# Tuning a nanobody against an Acb2/Tad1 hairpin domain

The target, an Acb2/Tad1 hairpin domain-containing protein: MAHVYEGKPDARQLDTPAPTSRFRPRYRALTDEEKALHDTLKGKAEELEKLFEQVKDGRYKSLAFTSLEQSIMWIVKELTS

The starting nanobody: QVQLVESGGGSVQAGGSLRLSCAASGQTLKPYTVGWFRQAPGKEREGVAALPGRTGSTYYADSVKGRFTVSLDNAKNTVYLQMNSLKPEDTALYYCAARRGFLFYIFDEKKYDYWGQGTQVTVSA

Computed backbone of the complex, before any changes:
């Protein structure tokens, strides 16, 4: 089943993979370098998310999470295009 | 620790509507992503809808886009799944689940740490 770079589709780009097709028409195989960068991005983004959680709740914290969500969506879209 | 209890399941004819509720206790849902999953008999469990509490973004499986709506009521610490235009193919045991994080693999059930008991939805032709 596995797509080489992540094993499962990204929710934004592949938010409902078809059971018999786990790819989008524009989806391509990633190089080893691109896979490594994707894995690094995932790890760093998750670390950053955990740090955000340590900040007190408030409107700016909510905006920060929304900005992070959008930023990751776009950079992953560019990496995998 | 968060505990999740689904309710609102039942039987309905095709074309009908149901609203599922997922009431959370123990902790607020705000730092969690809530996902709705379903499992039909003999099928693998699949993600249906998800909502990160921190962002309020909504994510849907293609099979339910335009028919299902997920929402969060922070005051009641409850997530809802409004299911409209129901089809027999929507018949399944529906679970709500909660996880930390939302940036990657939002429908990967292995990322979800807390699960409800499930509520049955049956859609007859």

The site lay mainly on the target's helices. The binder's CDR2 met target F65 and the acidic E53, D57 and E69, while CDR3 laid hydrophobic side chains across target A45, L68, I72 and V76, beside the positively charged K42. Numbering is sequential along each chain, with no antibody scheme.

All structures and outcomes here were computed, and none was confirmed by experiment. Each mutant was built from the best binder so far, called the reference, and compared with it.

## CDR2 and the hydrophobic tip of CDR3

The first mutant was P31->N/R54->G/Y59->N. P31 had grazed target E53, R54 had formed salt bridges with target E53 and D57, and Y59 had touched target R12 and hydrogen-bonded to E69. The mutant was predicted to engage the target far less strongly than the reference. It had no reliable pose, though removing partners for three acidic residues was a plausible cause.

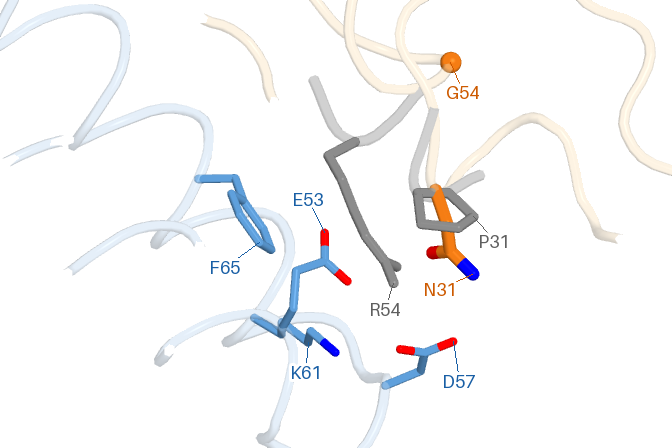
R54->G and P31->N laid onto the reference pose near target E53, D57, K61 and F65, with old side chains gray, new ones orange and target residues blue. Each close-up shows one of several predicted models, with close polar atoms joined by dashes; the text goes by what most predictions agree on, which may be fewer bonds.

In G53->A/L103->F/Y105->F, G53 had made no lasting contact, L103 had nestled among target A45, E49, L68, E69 and I72, and Y105 had leaned on target K42. The modelled interaction was greatly weakened. No dependable structure emerged to help separate the three effects.

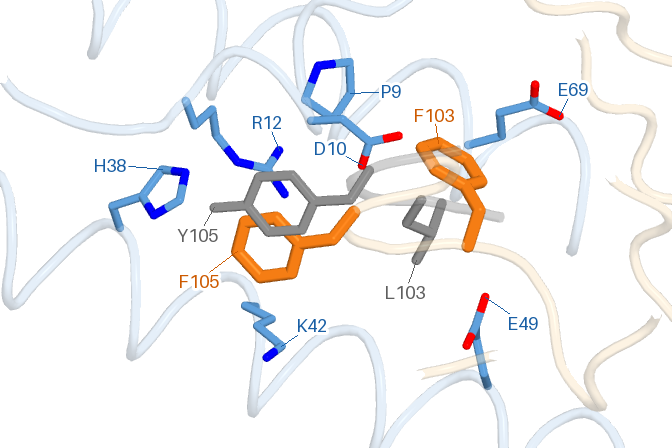
Y105->F and L103->F with target R12, H38, K42, E49 and E69.

T55->N replaced a threonine that lay against target F65 and E69 and hydrogen-bonded to the latter. The prediction was a much weaker binder with an uncertain pose. Asparagine can still donate a hydrogen bond, so threonine's shape probably mattered too.

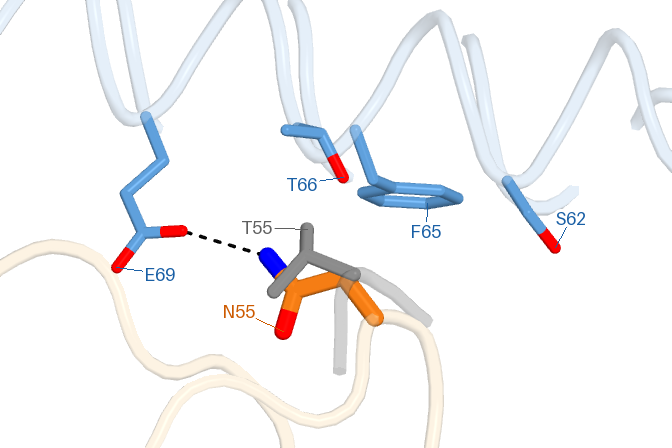
T55->N beside target S62, F65, T66 and E69.

F102->N removed a ring that rested on target E49, F65 and E69. Once it was made, the computed interaction was undermined, and the binder found no clear placement. A small polar amide likely covered F65 poorly.

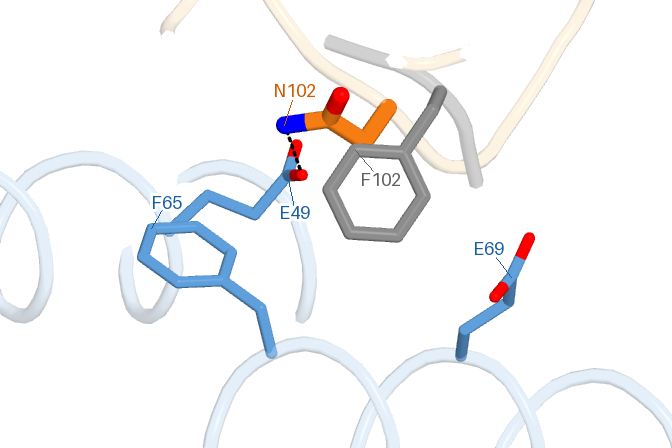
F102->N among target E49, F65 and E69.

Y59->Q changed only the tyrosine that touched target R12 and bonded to E69. This mutant was expected to engage the target less strongly than the reference. The binder shifted, Q59 met target R22, and the F102 backbone gained a hydrogen bond to target E49, apparently too little to repay the lost contacts.

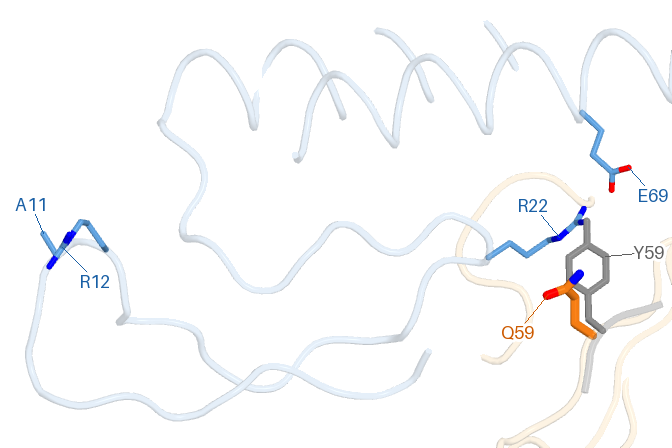
Y59->Q with target A11, R12, R22 and E69.

T55->I again replaced the threonine beside target F65 and E69. The predicted interaction was sharply weakened, with no trustworthy pose. Isoleucine keeps the branching but lacks the hydroxyl, so together with asparagine it suggested that this spot needed both compact shape and a hydrogen bond.

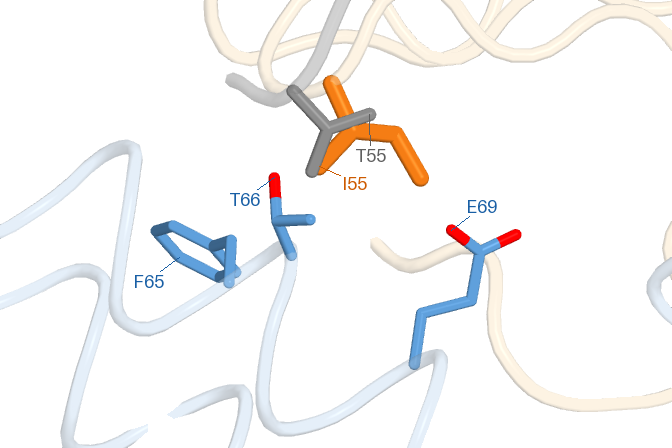
T55->I against target F65, T66 and E69.

## CDR3 along the helices

L103->I/Y105->L/I106->L altered the leucine beside target A45 and I72, the tyrosine on target K42, and an isoleucine with no regular partner. It was modelled as a weaker binder and could not be placed reliably. Branching nearer the backbone may have fitted position 103 poorly, but that change was not isolated.

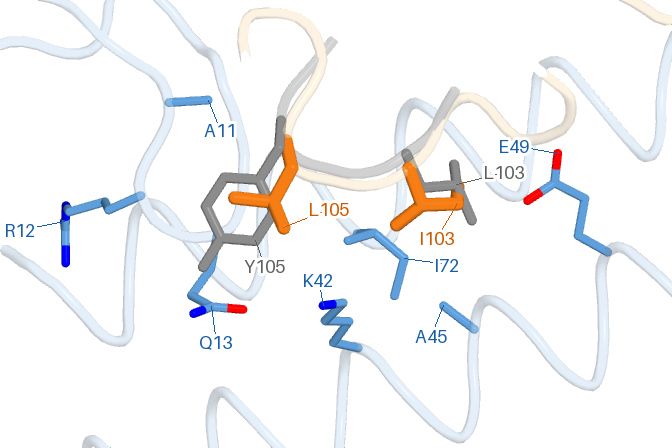
L103->I and Y105->L near target R12, K42, A45, E49 and I72.

S57->N/L103->V/F104->D changed that same leucine, a serine hydrogen-bonded to target E69, and a ring that covered target H38, K42, I72 and V76. With these made, the computed interaction was badly undermined and the pose was unresolved. Shrinking one hydrophobic side chain and charging its neighbor probably contributed.

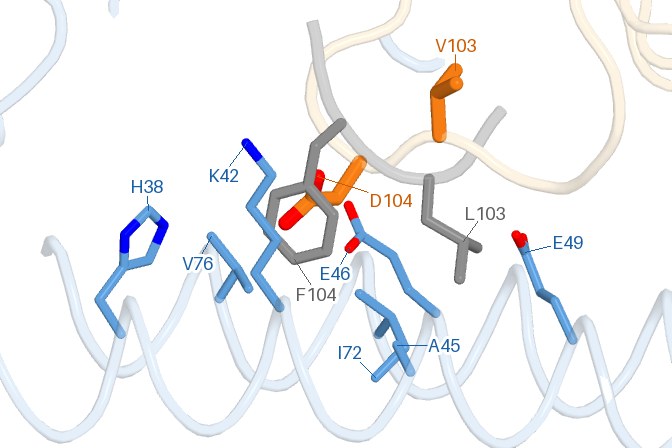
F104->D and L103->V with target H38, K42, A45, I72 and V76.

G101->K added a long, positive side chain where glycine had just brushed target E49. Predicted engagement was weaker than the reference's, with no settled pose. Despite the acids nearby, the loop may have needed glycine's small size or flexibility.

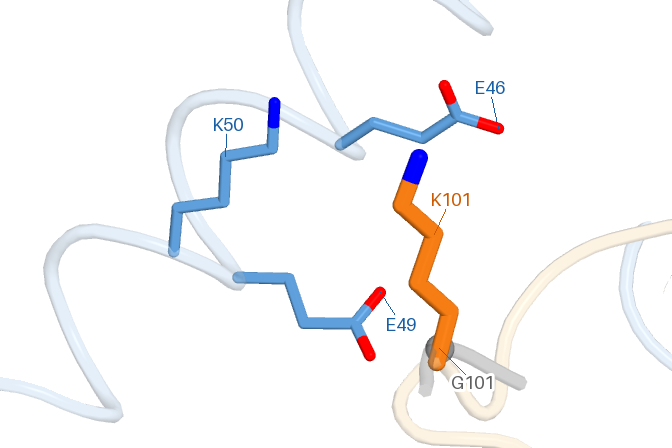
G101->K near target E46, E49 and K50.

S57->F/F102->V/Y105->F replaced the serine bonded to target E69, the ring on target F65 and the tyrosine on target K42. The modelled interaction was severely weakened, leaving no credible pose. The lost serine hydroxyl and valine's short reach were both possible causes.

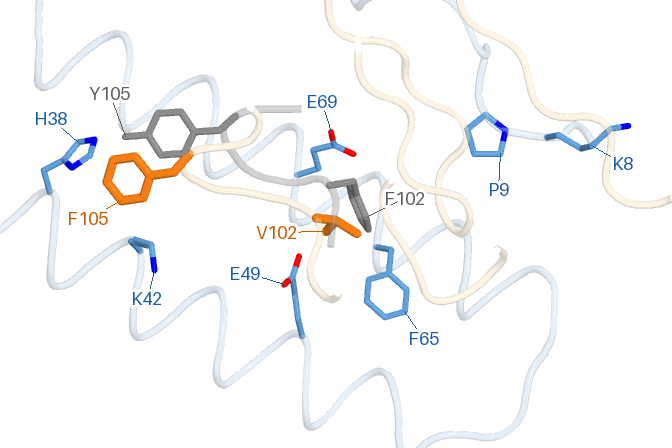
Y105->F and F102->V with target H38, K42, E49, F65 and E69.

G101->D/L103->I/F107->S changed the glycine near target E49, the leucine between target A45 and I72, and a phenylalanine without lasting contacts. The result was a far weaker predicted binder of uncertain placement. An aspartate near target E46 and E49 may have added repulsion to the cost of losing glycine.

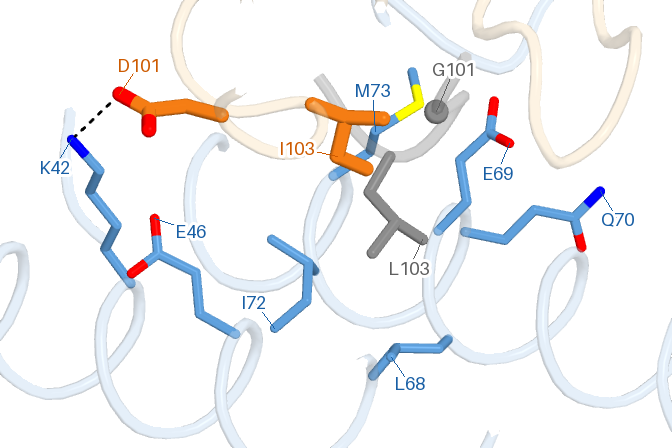
L103->I and G101->D near target K42, E46, L68, E69 and I72.

In F102->M/Y105->S/D108->T, F102 had rested on target E49, F65 and E69, Y105 had touched target K42, and D108 had no steady partner. Once these mutations were made, the predicted interaction was strengthened, and this became the reference. In a shifted pose, M102 kept the F65 and E69 contacts and bonded to E49 through its backbone, while S105 hydrogen-bonded to target D15. F104 traded target H38 for E46. Methionine plausibly kept a hydrophobic reach that asparagine and valine lacked, though no single mutation could take the credit.

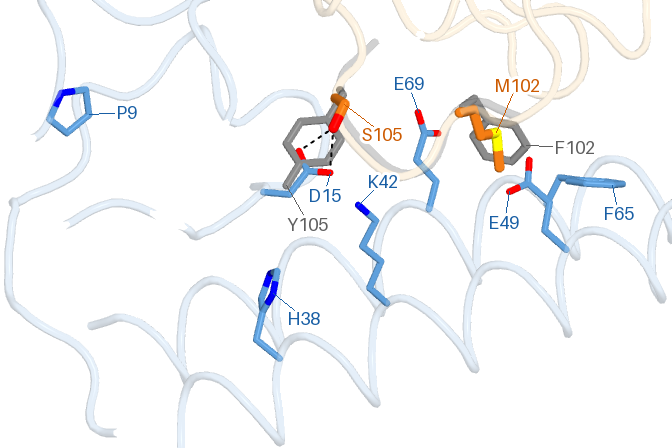
Y105->S and F102->M with target D15, K42, E49, F65 and E69.

G101->N put a neutral amide in place of the glycine skimming target E49. The mutant was expected to engage the target less strongly than the new reference. The binder moved, yet N101 still hardly reached E49. Positive, negative and neutral replacements had all appeared in weaker mutants, hinting at a constraint of loop geometry.

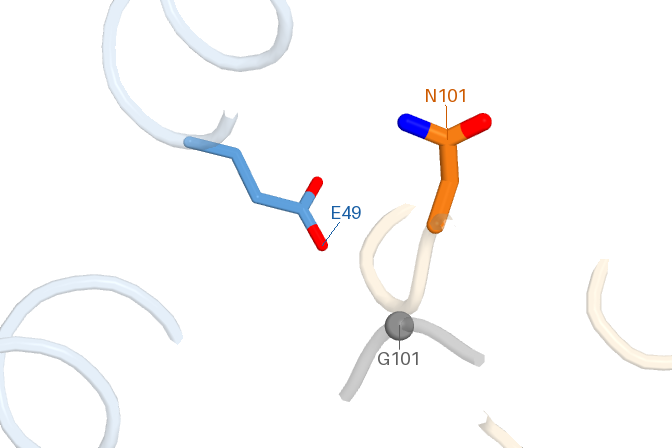
G101->N beside target E49.

## CDR3 around target K42 and I72

S105->D made an acid of the serine that hydrogen-bonded to target D15. The modelled interaction was strengthened, and the mutant became the reference. The pose adjusted and D105 formed a salt bridge with target K42. Pairing that lysine with an opposite charge likely explained the gain.

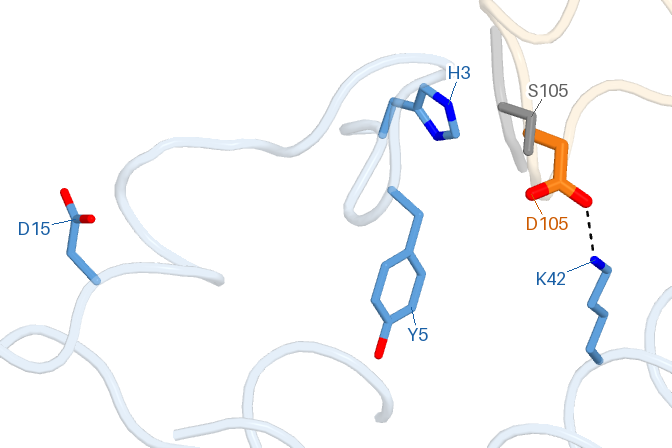
S105->D with target H3, Y5, D15 and K42.

L103->F/F104->W/D105->R enlarged both hydrophobic residues on target I72 and reversed the charge facing target K42. It was computed to be a far weaker binder. After a shift, F103 kept the leucine's contacts and added backbone hydrogen bonds to target R12 and K42. However, W104 touched only target D39 and K42, and R105 paired with target D10. The new bonds apparently could not offset losing the K42 salt bridge and position 104's hold on I72 and V76.

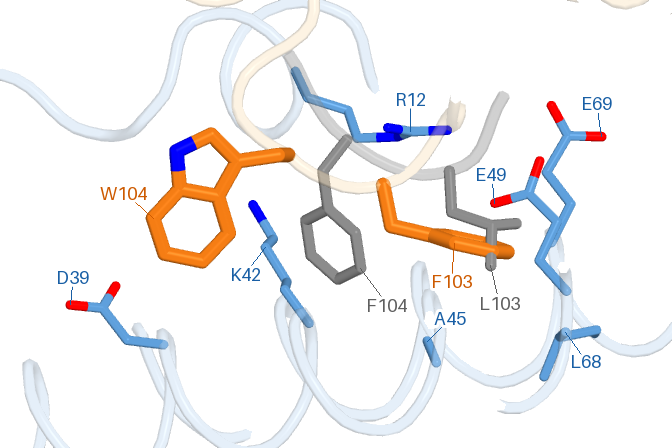
L103->F and F104->W among target R12, D39, K42, A45, E49, L68 and E69.

F104->Y added a hydroxyl to the ring that, in this reference, touched target H38, K42, E46, I72 and V76. With that change, the predicted interaction was undermined. The binder shifted, and Y104 retained only K42 and I72, suggesting that a polar tip did not suit this partly hydrophobic patch.

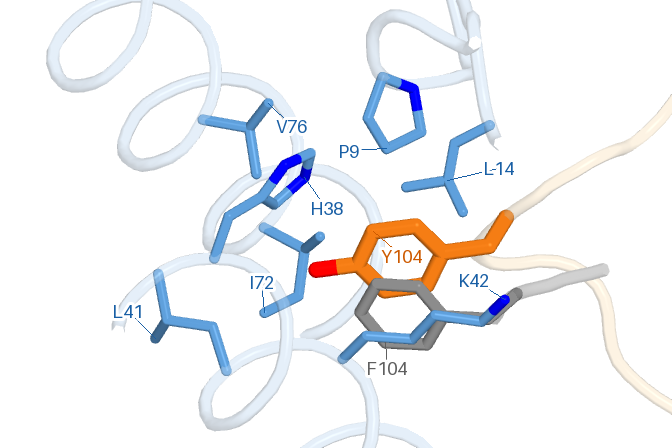
F104->Y near target H38, L41, K42, I72 and V76.

L103->D swapped the leucine among target A45, E49, L68, E69 and I72 for an acid. The mutant was predicted to engage the target far less strongly, and had no convincing pose. Burying a negative charge between two glutamates was probably costly.

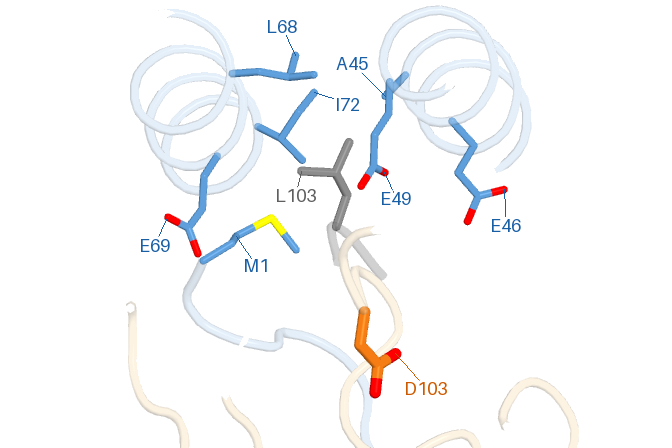
L103->D laid onto the reference pose among target A45, E46, E49, L68, E69 and I72.

I106->R replaced an isoleucine that by then lightly touched target Y5. The computed interaction was strengthened, making this the reference. The pose shifted, but R106 found no consistent partner, so the contacts did not explain the gain.

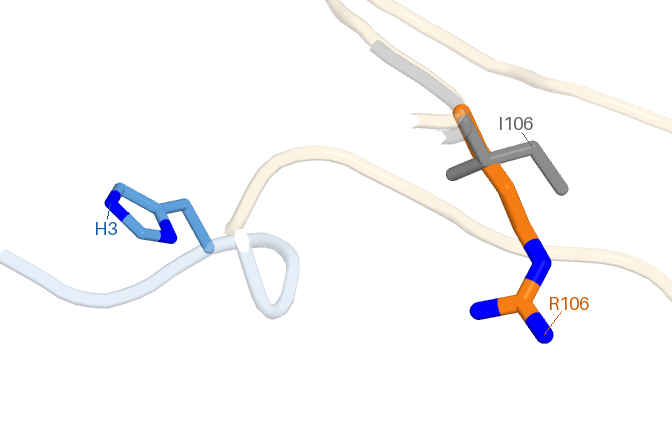
I106->R with target H3.

## The whole interface

The best design carried F102->M/Y105->D/I106->R/D108->T and was predicted to bind far better than the start, with a confidently modelled interface.

Its sequence: QVQLVESGGGSVQAGGSLRLSCAASGQTLKPYTVGWFRQAPGKEREGVAALPGRTGSTYYADSVKGRFTVSLDNAKNTVYLQMNSLKPEDTALYYCAARRGMLFDRFTEKKYDYWGQGTQVTVSA

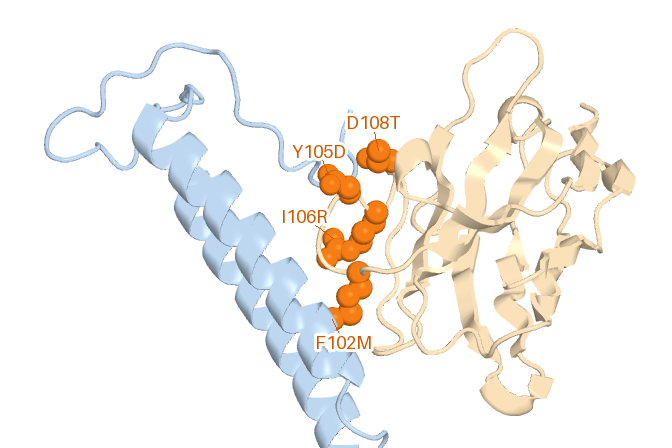
The final complex, with the target pale blue, the binder pale orange and side chains that differ from the start as orange spheres.

The predictions favored keeping CDR2 intact, with R54 bridging target E53 and D57, and the hydroxyls of T55, S57 and Y59 converging on target E69. Single mutations supported this for T55 and Y59, whereas R54 and S57 changed only in combinations.

In CDR3, they favored glycine at 101, a long hydrophobic side chain at 102 against target F65, leucine at 103 among target A45, L68 and I72, and phenylalanine at 104 over target I72 and V76. Beside that core, they preferred an acid at 105 to pair with target K42 and, for unclear reasons, arginine at 106. They argued against removing the hydroxyls around target E69, adding a side chain at 101, or bringing charge, polarity or extra bulk to 103 and 104.